# Substitutions in an antibody Fv against a bacterial nucleotidyl transferase domain protein

The target is a bacterial polymerase nucleotidyl transferase domain-containing protein: MEKARIELPKDKIADFCKKWKVQEFALFGSVLRDDFMPESDVDVLVDFEPDARRSLLDIGTMVDDLQKIFGREVDLLTRKAVEQSRNYIRRKEILSSIEVVYVA

The starting Fv, numbered sequentially along each chain: VH: DVQLKQSGPGLVQPSQSLSITCTVSGFSLTDYIVHWVRQSPGKGLEWLGVIRTGGSTRYNAAFISRLTISKDNSKSQVFFKMNSLQANDTGIYYCGRQNEHIAMDYWGQGTSVTVSS VL: DIQMTQTTSSLSASLGDRVTISCRASQDVYIYLNWYQQKPDGTVKLLIYYAIRLESGVPSRFSGSGSGTDYSLTISNLEQEDIATYFCQQRLGSQRTFGGGTKLEIK

The two are predicted to dock like this:
């Protein structure tokens, strides 16, 4: 059962994941909750294929791509960055409350 | 060329309201989000709020009880109103456009506001 | 709320120097950090977005670095026009917050 509070452009998401070698694409945050508003940001968590390497410049370009896909502000986090975060409360909150939209 | 031009009073008495109009040119308010930021001696730069392309707003929690942001797309104007001003509201108030990278790429010239004690 | 701290409020340097301005976030802000320049006349310009991306028209002597909670703006080969106050700003949370600013002066 899909929890997202927006209609998902699944074909565009799949194309994005193929382009960037994303093996898992998930939503988190307010888009999955009742407090989501029509112009709210969309929070996205991605996990890369094992052999993919991504620079900070790549991540910025990925954010630009996603904002075109969703037509709104997107906060993109990578699983690696979340798992390396010193904010343990937020790390747990994100990782325990996701909706997977795409799996390679 | 993108411009944000601000107008409004420079001197306000305590407990009165501040109104600033930000008139934009070179872009449409239906395409770009506008933020308000102020600069004060005590708190530096503070984000006050935003009005989005569809008209929804979000405010800094410290100001939500006395701040209203609105706009008129056809006039290319964004309106800022803050009630119950006190001396510590003295500062420079800016409007600014958010670009596609979620940063304020163009700022208004600023409106200097003095709240007399 | 995410607090942004610039512990150095004022900095003096000579023309041609390499200057680094630091910014610390109270929690991870990832790439969602901007740098702004405020000239003495009050004019504000965007310098850096996504922590490291140089805004169009900004001289290449400016660069951004950092991740997590620690970020830096570097100005190589300092010029007279770089006299300004520099602010970091996070845009990860629903609230935007700025650092306290670092005023750069040429000695």
């Amino acid at each position: 059962m899909e929890k997202a509070r927006i209609e998902l452009p699944k074909d565009k998401i799949a194309d994005f994941c193929k382009k960037w070698k994303v093996q898992e694409f998930a939503l988190f945050g307010s888009v999955l909750r009742d407090d989501f508003m029509p112009e709210s940001d969309v929070d996205v968590l991605v996990d890369f294929e094992p052999d993919a390497r991504r620079s900070l410049l790549d991540i910025g370009t990925m954010v630009d791509d996603l904002q075109k896909i969703f037509g709104r502000e997107v906060d993109l986090l990578t699983r690696k960055a979340v798992e390396q975060s010193r904010n343990y409360i937020r790390r747990k909150e994100i990782l325990s409350s996701i909706e997977v939209v795409y799996v390679a | 060329d993108v411009q944000l031009k601000q107008s409004g009073p420079g001197l306000v008495q305590p407990s009165q309201s501040l109104s600033i109009t930000c008139t934009v040119s070179g872009f449409s308010l239906t395409d770009y989000i506008v933020h308000w930021v102020r600069q004060s001696p005590g708190k530096g730069l503070e984000w006050l709020g935003v009005i989005r392309t569809g008209g929804s707003t979000r405010y800094n929690a410290a100001f939500i009880s006395r701040l209203t942001i609105s706009k008129d797309n056809s006039k290319s104007q964004v309106f800022f109103k803050m009630n119950s001003l006190q001396a510590n509201d003295t500062g420079i108030y800016y409007c600014g456009r958010q670009n596609e990278h979620i940063a304020m790429d163009y700022w208004g010239q600023g409106t200097s506001v003095t709240v007399s004690s | 709320d995410i607090q942004m701290t610039q512990t150095t409020s004022s900095l003096s340097a000579s023309l041609g120097d390499r200057v680094t301005i630091s910014c610390r976030a109270s929690q991870d802000v990832y790439i969602y950090l901007n740098w702004y320049q405020q000239k003495p006349d009050g004019t504000v310009k965007l310098l850096i977005y996504y922590a490291i991306r140089l805004e169009s028209g900004v001289p290449s002597r400016f660069s951004g670095s950092g991740s997590g909670t620690d970020y830096s703006l570097t100005i190589s080969n300092l010029e007279q026009e770089d006299i300004a106050t520099y602010f970091c700003q996070q845009r990860l949370g629903s609230q935007r917050t700025f650092g306290g600013g670092t005023k750069l002066e040429i000695k």

All structures and binding outcomes here are computed predictions, and none has been measured.

## Round 1

VL Arg53, in CDR-L2, packs against target Leu57 and hydrogen-bonds to its backbone and to Thr61. Would Arg53 to Asn hurt the binder's grip?

Yes, predicted binding weakens sharply, and no reliable pose emerges. Asparagine is probably too short to span those helical contacts. The starting design remains the incumbent.

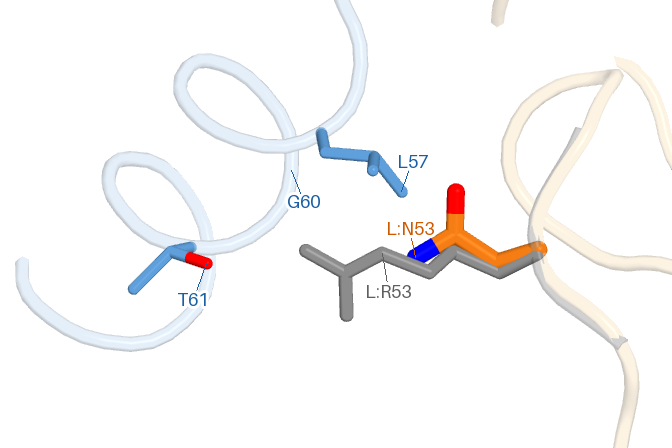
VL Arg53 to Asn, laid onto the incumbent's pose near Leu57, Gly60 and Thr61, with the old side chain gray, the new one orange and target residues blue. Only one of the repeated predictions is pictured each time, with dashes for its possible hydrogen bonds; the discussion ignores those that don't recur across predictions.

## Round 2

VL Tyr30, in CDR-L1, rests on target Leu77 and Ala81. Would Tyr30 to Phe improve on the incumbent?

Yes, a predicted improvement, and it is carried forward. Phenylalanine keeps both contacts, so the gain may come from removing a hydroxyl beside a nonpolar patch.

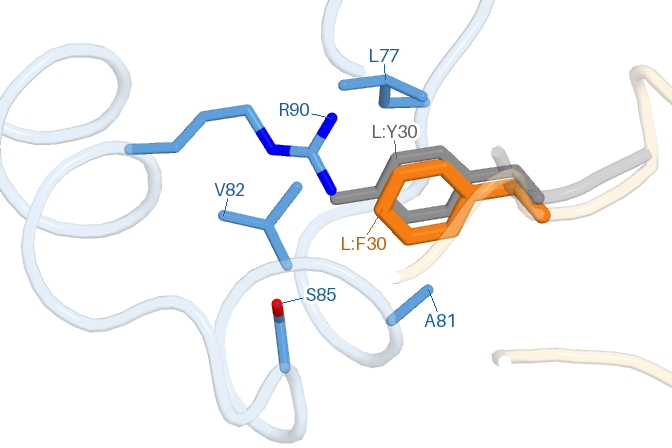
VL Tyr30 to Phe, with target Leu77, Ala81 and Val82.

## Round 3

With VL Phe30 in place, VL Arg53 still holds target Leu57 and Thr61. Does Arg53 to Asn help or hurt now?

It hurts predicted binding. Asparagine only grazes Leu57, the pose shifts, and VH Gly54 and Ser56 lose their hydrogen bonds to target Glu39. Reach again seems to be the problem.

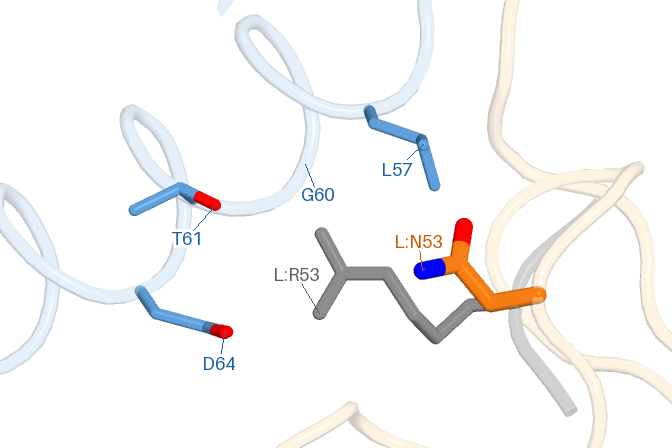
VL Arg53 to Asn, with target Leu57, Thr61 and Asp64.

## Round 4

VL Arg96, in CDR-L3, forms a salt bridge with target Glu73. What does Arg96 to Lys do to engagement?

Probably much weaker engagement, with no dependable pose. Lysine keeps the charge, which suggests that arginine's reach or forked hydrogen-bonding tip matters too.

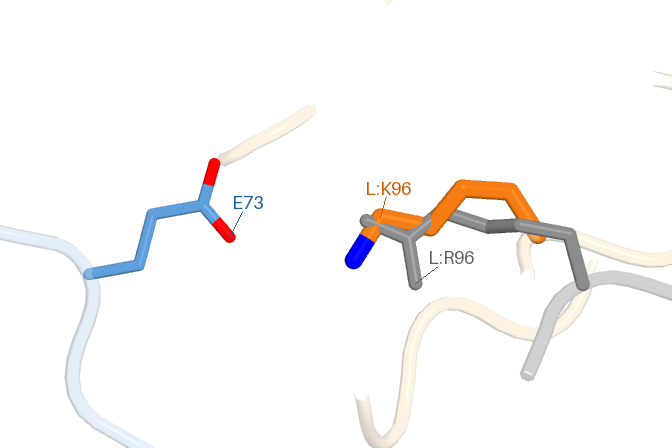
VL Arg96 to Lys, with target Glu73.

## Round 5

VH Gly54, in CDR-H2, hydrogen-bonds through its backbone to target Glu39, while VL Ser94, in CDR-L3, has no stable contact. Would Gly54 to Trp with Ser94 to Glu loosen the grip?

Yes, binding is expected to weaken. Neither new residue settles on the target, and backbone hydrogen bonds disappear from VH Ser56 to Glu39 and from VL Gly93 to target Asp75. Either substitution could be responsible.

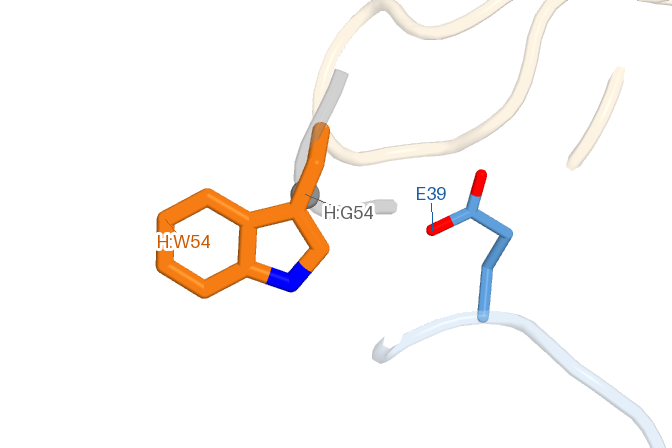
VH Gly54 to Trp, with target Glu39.

## Round 6

VL Arg53 supplies both packing and hydrogen bonds at target Leu57 and Thr61. Would Arg53 to Tyr improve on the incumbent?

No, a large predicted setback, without a trustworthy pose. A rigid ring apparently cannot replace a long, flexible, charged donor.

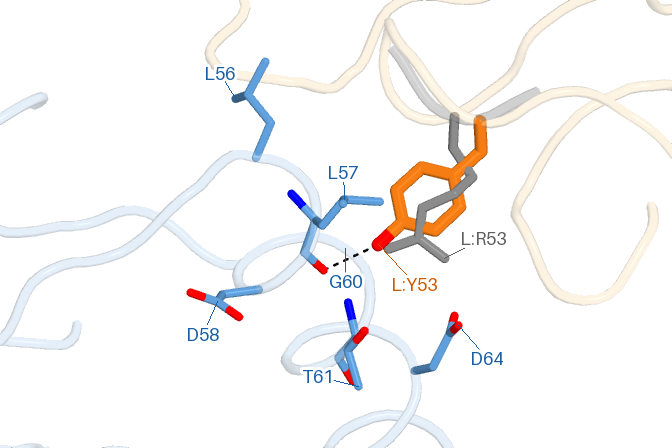
VL Arg53 to Tyr, with target Leu57, Thr61 and Asp64.

## Round 7

VH Gly55, in CDR-H2, brushes target Glu39. VL Tyr32, in CDR-L1, lies against target Val63 and Asp75 and hydrogen-bonds to the Leu76 backbone. Does Gly55 to Ala with Tyr32 to Phe help or hurt?

It hurts in the model. Ala55 makes no lasting contact, and Phe32 packs but cannot bond to Leu76. VL Gln27 and Asp28 also lose contacts with target Asn87 and Ser85. The missing hydroxyl is a plausible cause, though this pair does not isolate it.

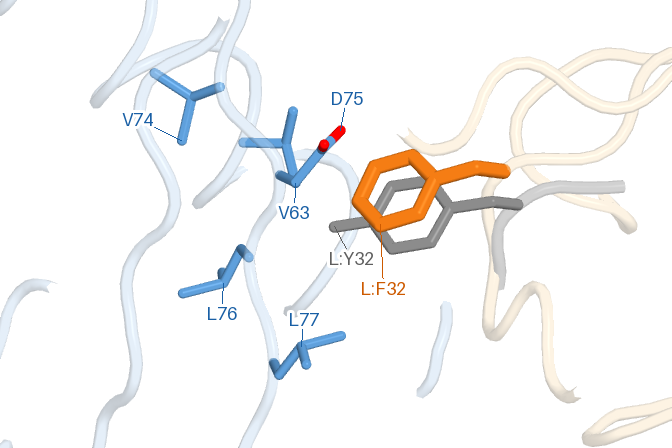
VL Tyr32 to Phe, with target Val63, Asp75 and Leu76.

## Round 8

VL Leu92, in CDR-L3, leans on target Arg90. How does Leu92 to Phe affect engagement?

Probably stronger engagement, and this variant becomes the incumbent. The ring keeps Arg90 and also reaches target Leu77, likely extending the nonpolar packing that VL Phe30 provides.

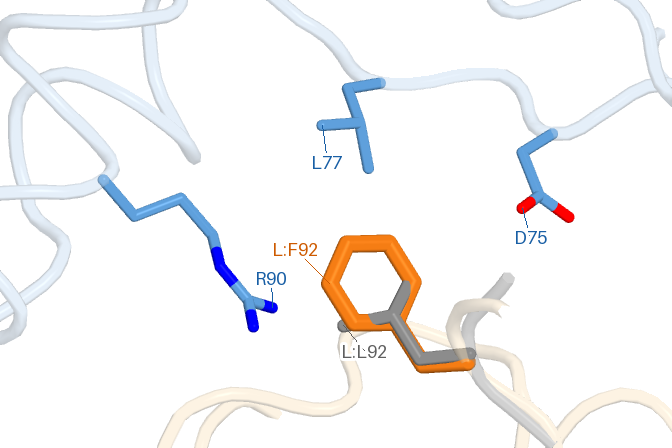
VL Leu92 to Phe, with target Asp75, Leu77 and Arg90.

## Round 9

In CDR-H2, VH Arg52 lies against target Glu39, and VH Ser56 hydrogen-bonds to it through backbone and side chain. Would Arg52 to Thr with Ser56 to Lys hurt the grip?

Yes, predicted binding weakens. Both new residues touch Glu39, but neither hydrogen-bonds to it, and VH residues 53 to 55 lose their backbone bonds there. Relocating the positive charge may disturb the loop, but the two effects cannot be separated.

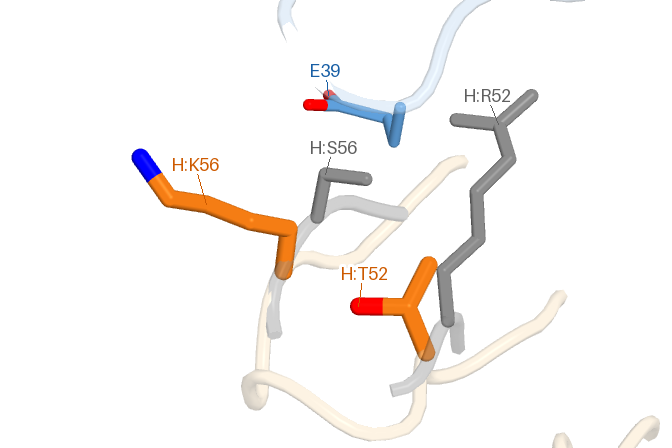
VH Arg52 to Thr and Ser56 to Lys, with target Glu39.

## Round 10

VL Tyr50, in CDR-L2, covers target Gly60, Val63 and Asp64 and hydrogen-bonds to Asp64. Would Tyr50 to His improve on the incumbent?

No, a large predicted setback. Of those partners, histidine retains only Gly60. The smaller ring probably cannot both cover the helix and reach the carboxylate.

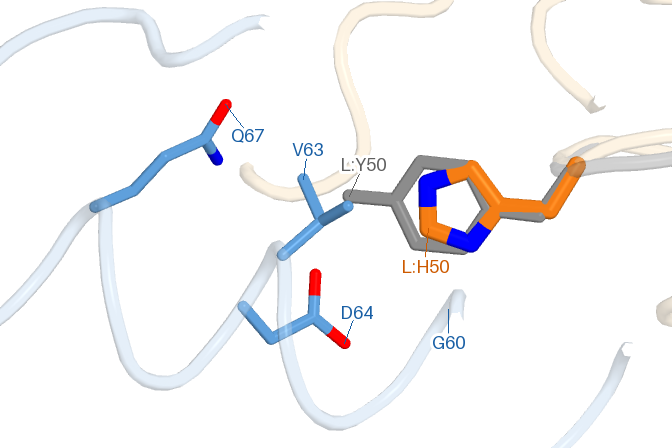
VL Tyr50 to His, with target Gly60, Val63 and Asp64.

## Round 11

VL Tyr32 contacts target Val63, Asp75 and Leu76, bonding to the Leu76 backbone. VL Ile52, in CDR-L2, sits on target Leu56 and Leu57. Does Tyr32 to Phe with Ile52 to Ser help or hurt?

It hurts badly, by prediction. The pose shifts, Phe32 ends up on Leu76 and Leu77 without the hydrogen bond, and Ser52 has no settled contact. Losing either the polar anchor or the hydrophobic cover could explain it.

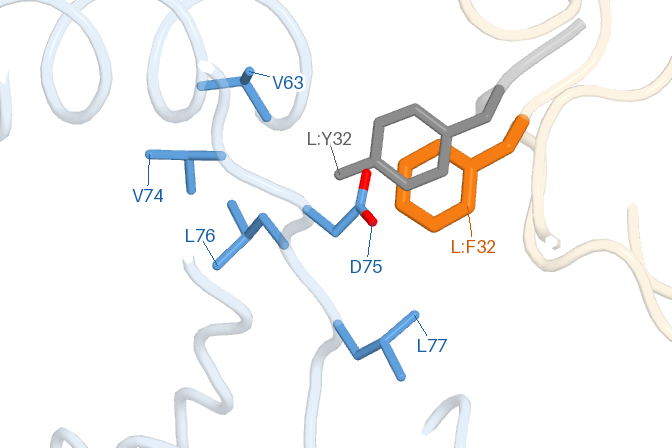
VL Tyr32 to Phe, with target Val63, Leu76 and Leu77.

## Round 12

VL Phe30 rests on target Leu77 and Ala81. What does Phe30 to Ser do to engagement?

Probably far weaker engagement, and no convincing pose is found. Serine presumably leaves bare a patch that both aromatic residues cover.

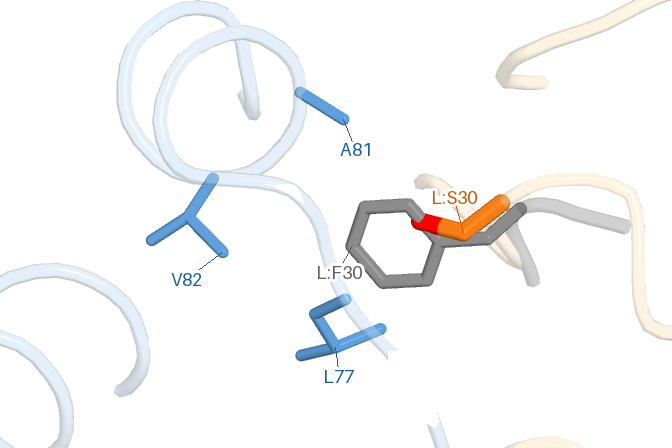
VL Phe30 to Ser, laid onto the incumbent's pose near target Leu77, Ala81 and Val82.

## Round 13

VL Tyr32 combines packing on target Val63, Asp75 and Leu76 with its bond to the Leu76 backbone. Would Tyr32 to Phe alone hurt the grip?

Yes, predicted binding falls steeply. The packing survives and the hydrogen bond goes. VL Arg91 gains a bond to the target Val74 backbone, while CDR-H2 loses several to Glu39. This isolates the hydroxyl, which appears to anchor the ring to the target's strand.

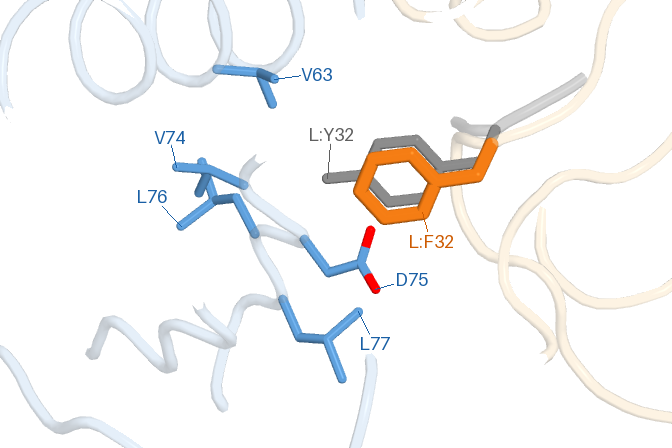
VL Tyr32 to Phe, with target Val63, Asp75 and Leu76.

## Round 14

VH Gly54 makes a backbone hydrogen bond to target Glu39. Would Gly54 to Arg improve on the incumbent?

No, it is a lateral change in the model and is not kept. Arginine preserves the bond and adds packing, while VH Thr53 gains a bond to Glu39 and Gly55 loses one. Size alone therefore seems unlikely to explain round 5.

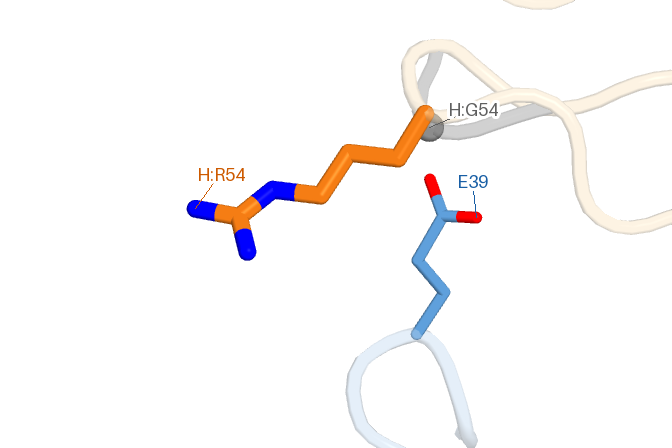
VH Gly54 to Arg, with target Glu39.

## Round 15

VH Ser56 hydrogen-bonds to target Glu39, and VL Ile52 sits on target Leu56 and Leu57. Does Ser56 to Gly with Ile52 to Val help or hurt?

Neither, by prediction, so the incumbent stays. Valine still meets both leucines, whereas glycine only skims Glu39. Unless the effects cancel, some bonds to Glu39 seem dispensable.

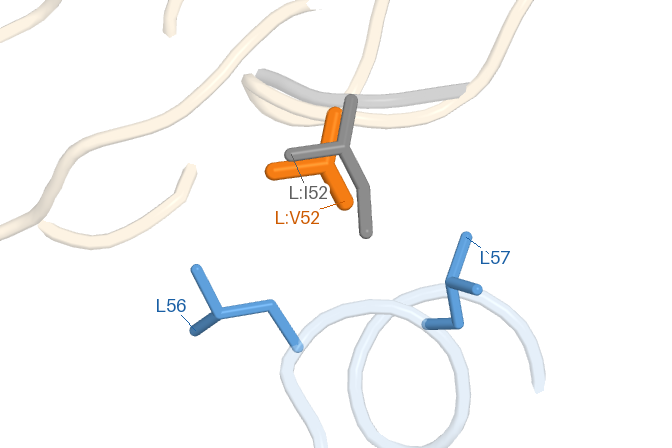
VL Ile52 to Val, with target Leu56 and Leu57.

## Round 16

VL Tyr50 covers target Gly60, Val63 and Asp64, bonding to the last, and VL Ile52 meets Leu56 and Leu57. How does Tyr50 to Phe with Ile52 to Asp affect engagement?

Probably much weaker engagement. The Fv docks differently, with Phe50 just touching target Lys80 and Gln84, and Asp52 forming a salt bridge with Arg86. The lost hydroxyl, a charge facing two leucines, or both may disfavor the original pose.

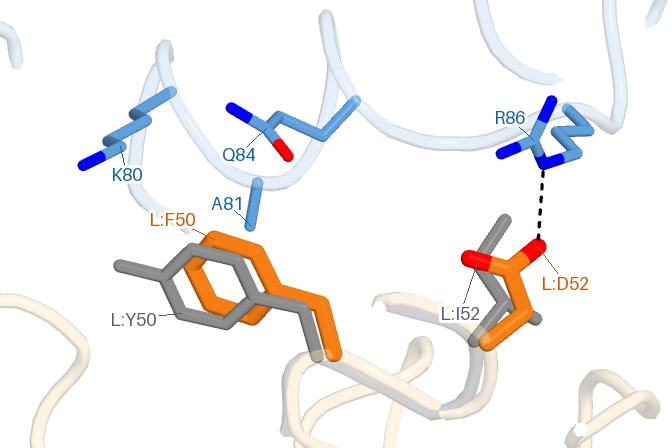
VL Tyr50 to Phe and Ile52 to Asp, with the incumbent overlaid on the variant's pose near target Lys80, Gln84 and Arg86.

## Round 17

VH Ile102, in CDR-H3, presses against target Glu73, while VL Ala51, in CDR-L2, has no stable contact. Would Ile102 to Ser with Ala51 to Leu hurt the grip?

No, predicted binding improves, and both substitutions are kept. Ser102 hydrogen-bonds to target Gln67 and Glu73, and Leu51 grazes Leu56. VL Arg91 gains a salt bridge with Glu73 and a bond to the target Val74 backbone, although CDR-H2 loses two bonds to Glu39. A small polar residue plausibly suits this polar site, but neither substitution is tested alone.

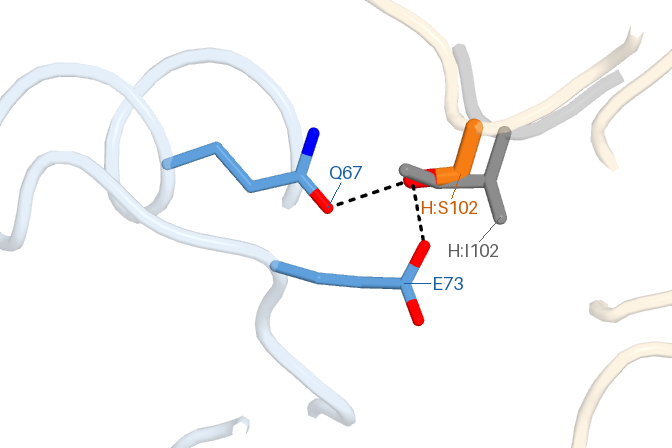
VH Ile102 to Ser, with target Gln67 and Glu73.

## What the target wants

The best design carries VL Tyr30 to Phe, Ala51 to Leu and Leu92 to Phe, plus VH Ile102 to Ser. Its modelled interface is confident, and its predicted binding is far better than the starting design's.

Its sequence: VH: DVQLKQSGPGLVQPSQSLSITCTVSGFSLTDYIVHWVRQSPGKGLEWLGVIRTGGSTRYNAAFISRLTISKDNSKSQVFFKMNSLQANDTGIYYCGRQNEHSAMDYWGQGTSVTVSS VL: DIQMTQTTSSLSASLGDRVTISCRASQDVFIYLNWYQQKPDGTVKLLIYYLIRLESGVPSRFSGSGSGTDYSLTISNLEQEDIATYFCQQRFGSQRTFGGGTKLEIK

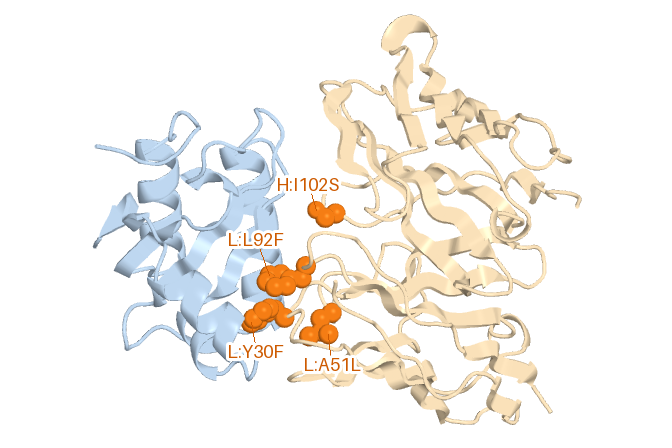
The whole final complex, with the target pale blue, the binder pale orange and the substituted side chains as orange spheres.

The predictions favor an interface carried largely by VL. Phenylalanines at VL 30 and 92 suit the patch around target Leu77. Tyrosines at VL 32 and 50 combine packing with hydrogen bonds to the target's Leu76 backbone and Asp64. Arginine is preferred at VL 53, facing target Leu57 and Thr61, and at VL 96, facing Glu73. VL 52 appears to need a branched hydrophobic side chain for target Leu56 and Leu57.

The acidic pair, target Glu73 and Asp75, is also met by VL Arg91, which is never varied, and a small hydroxyl at VH 102 seems to fit beside Glu73. The CDR-H2 contacts with target Glu39 tolerate some change, though extra contact there brings no predicted gain.

The predictions argue against removing the VL Tyr32 hydroxyl, shrinking the rings at VL 30 or 50, replacing VL Arg53 or Arg96, and, less certainly, making VL 52 polar. Even a conservative substitution can be costly when it removes the group that makes the contact.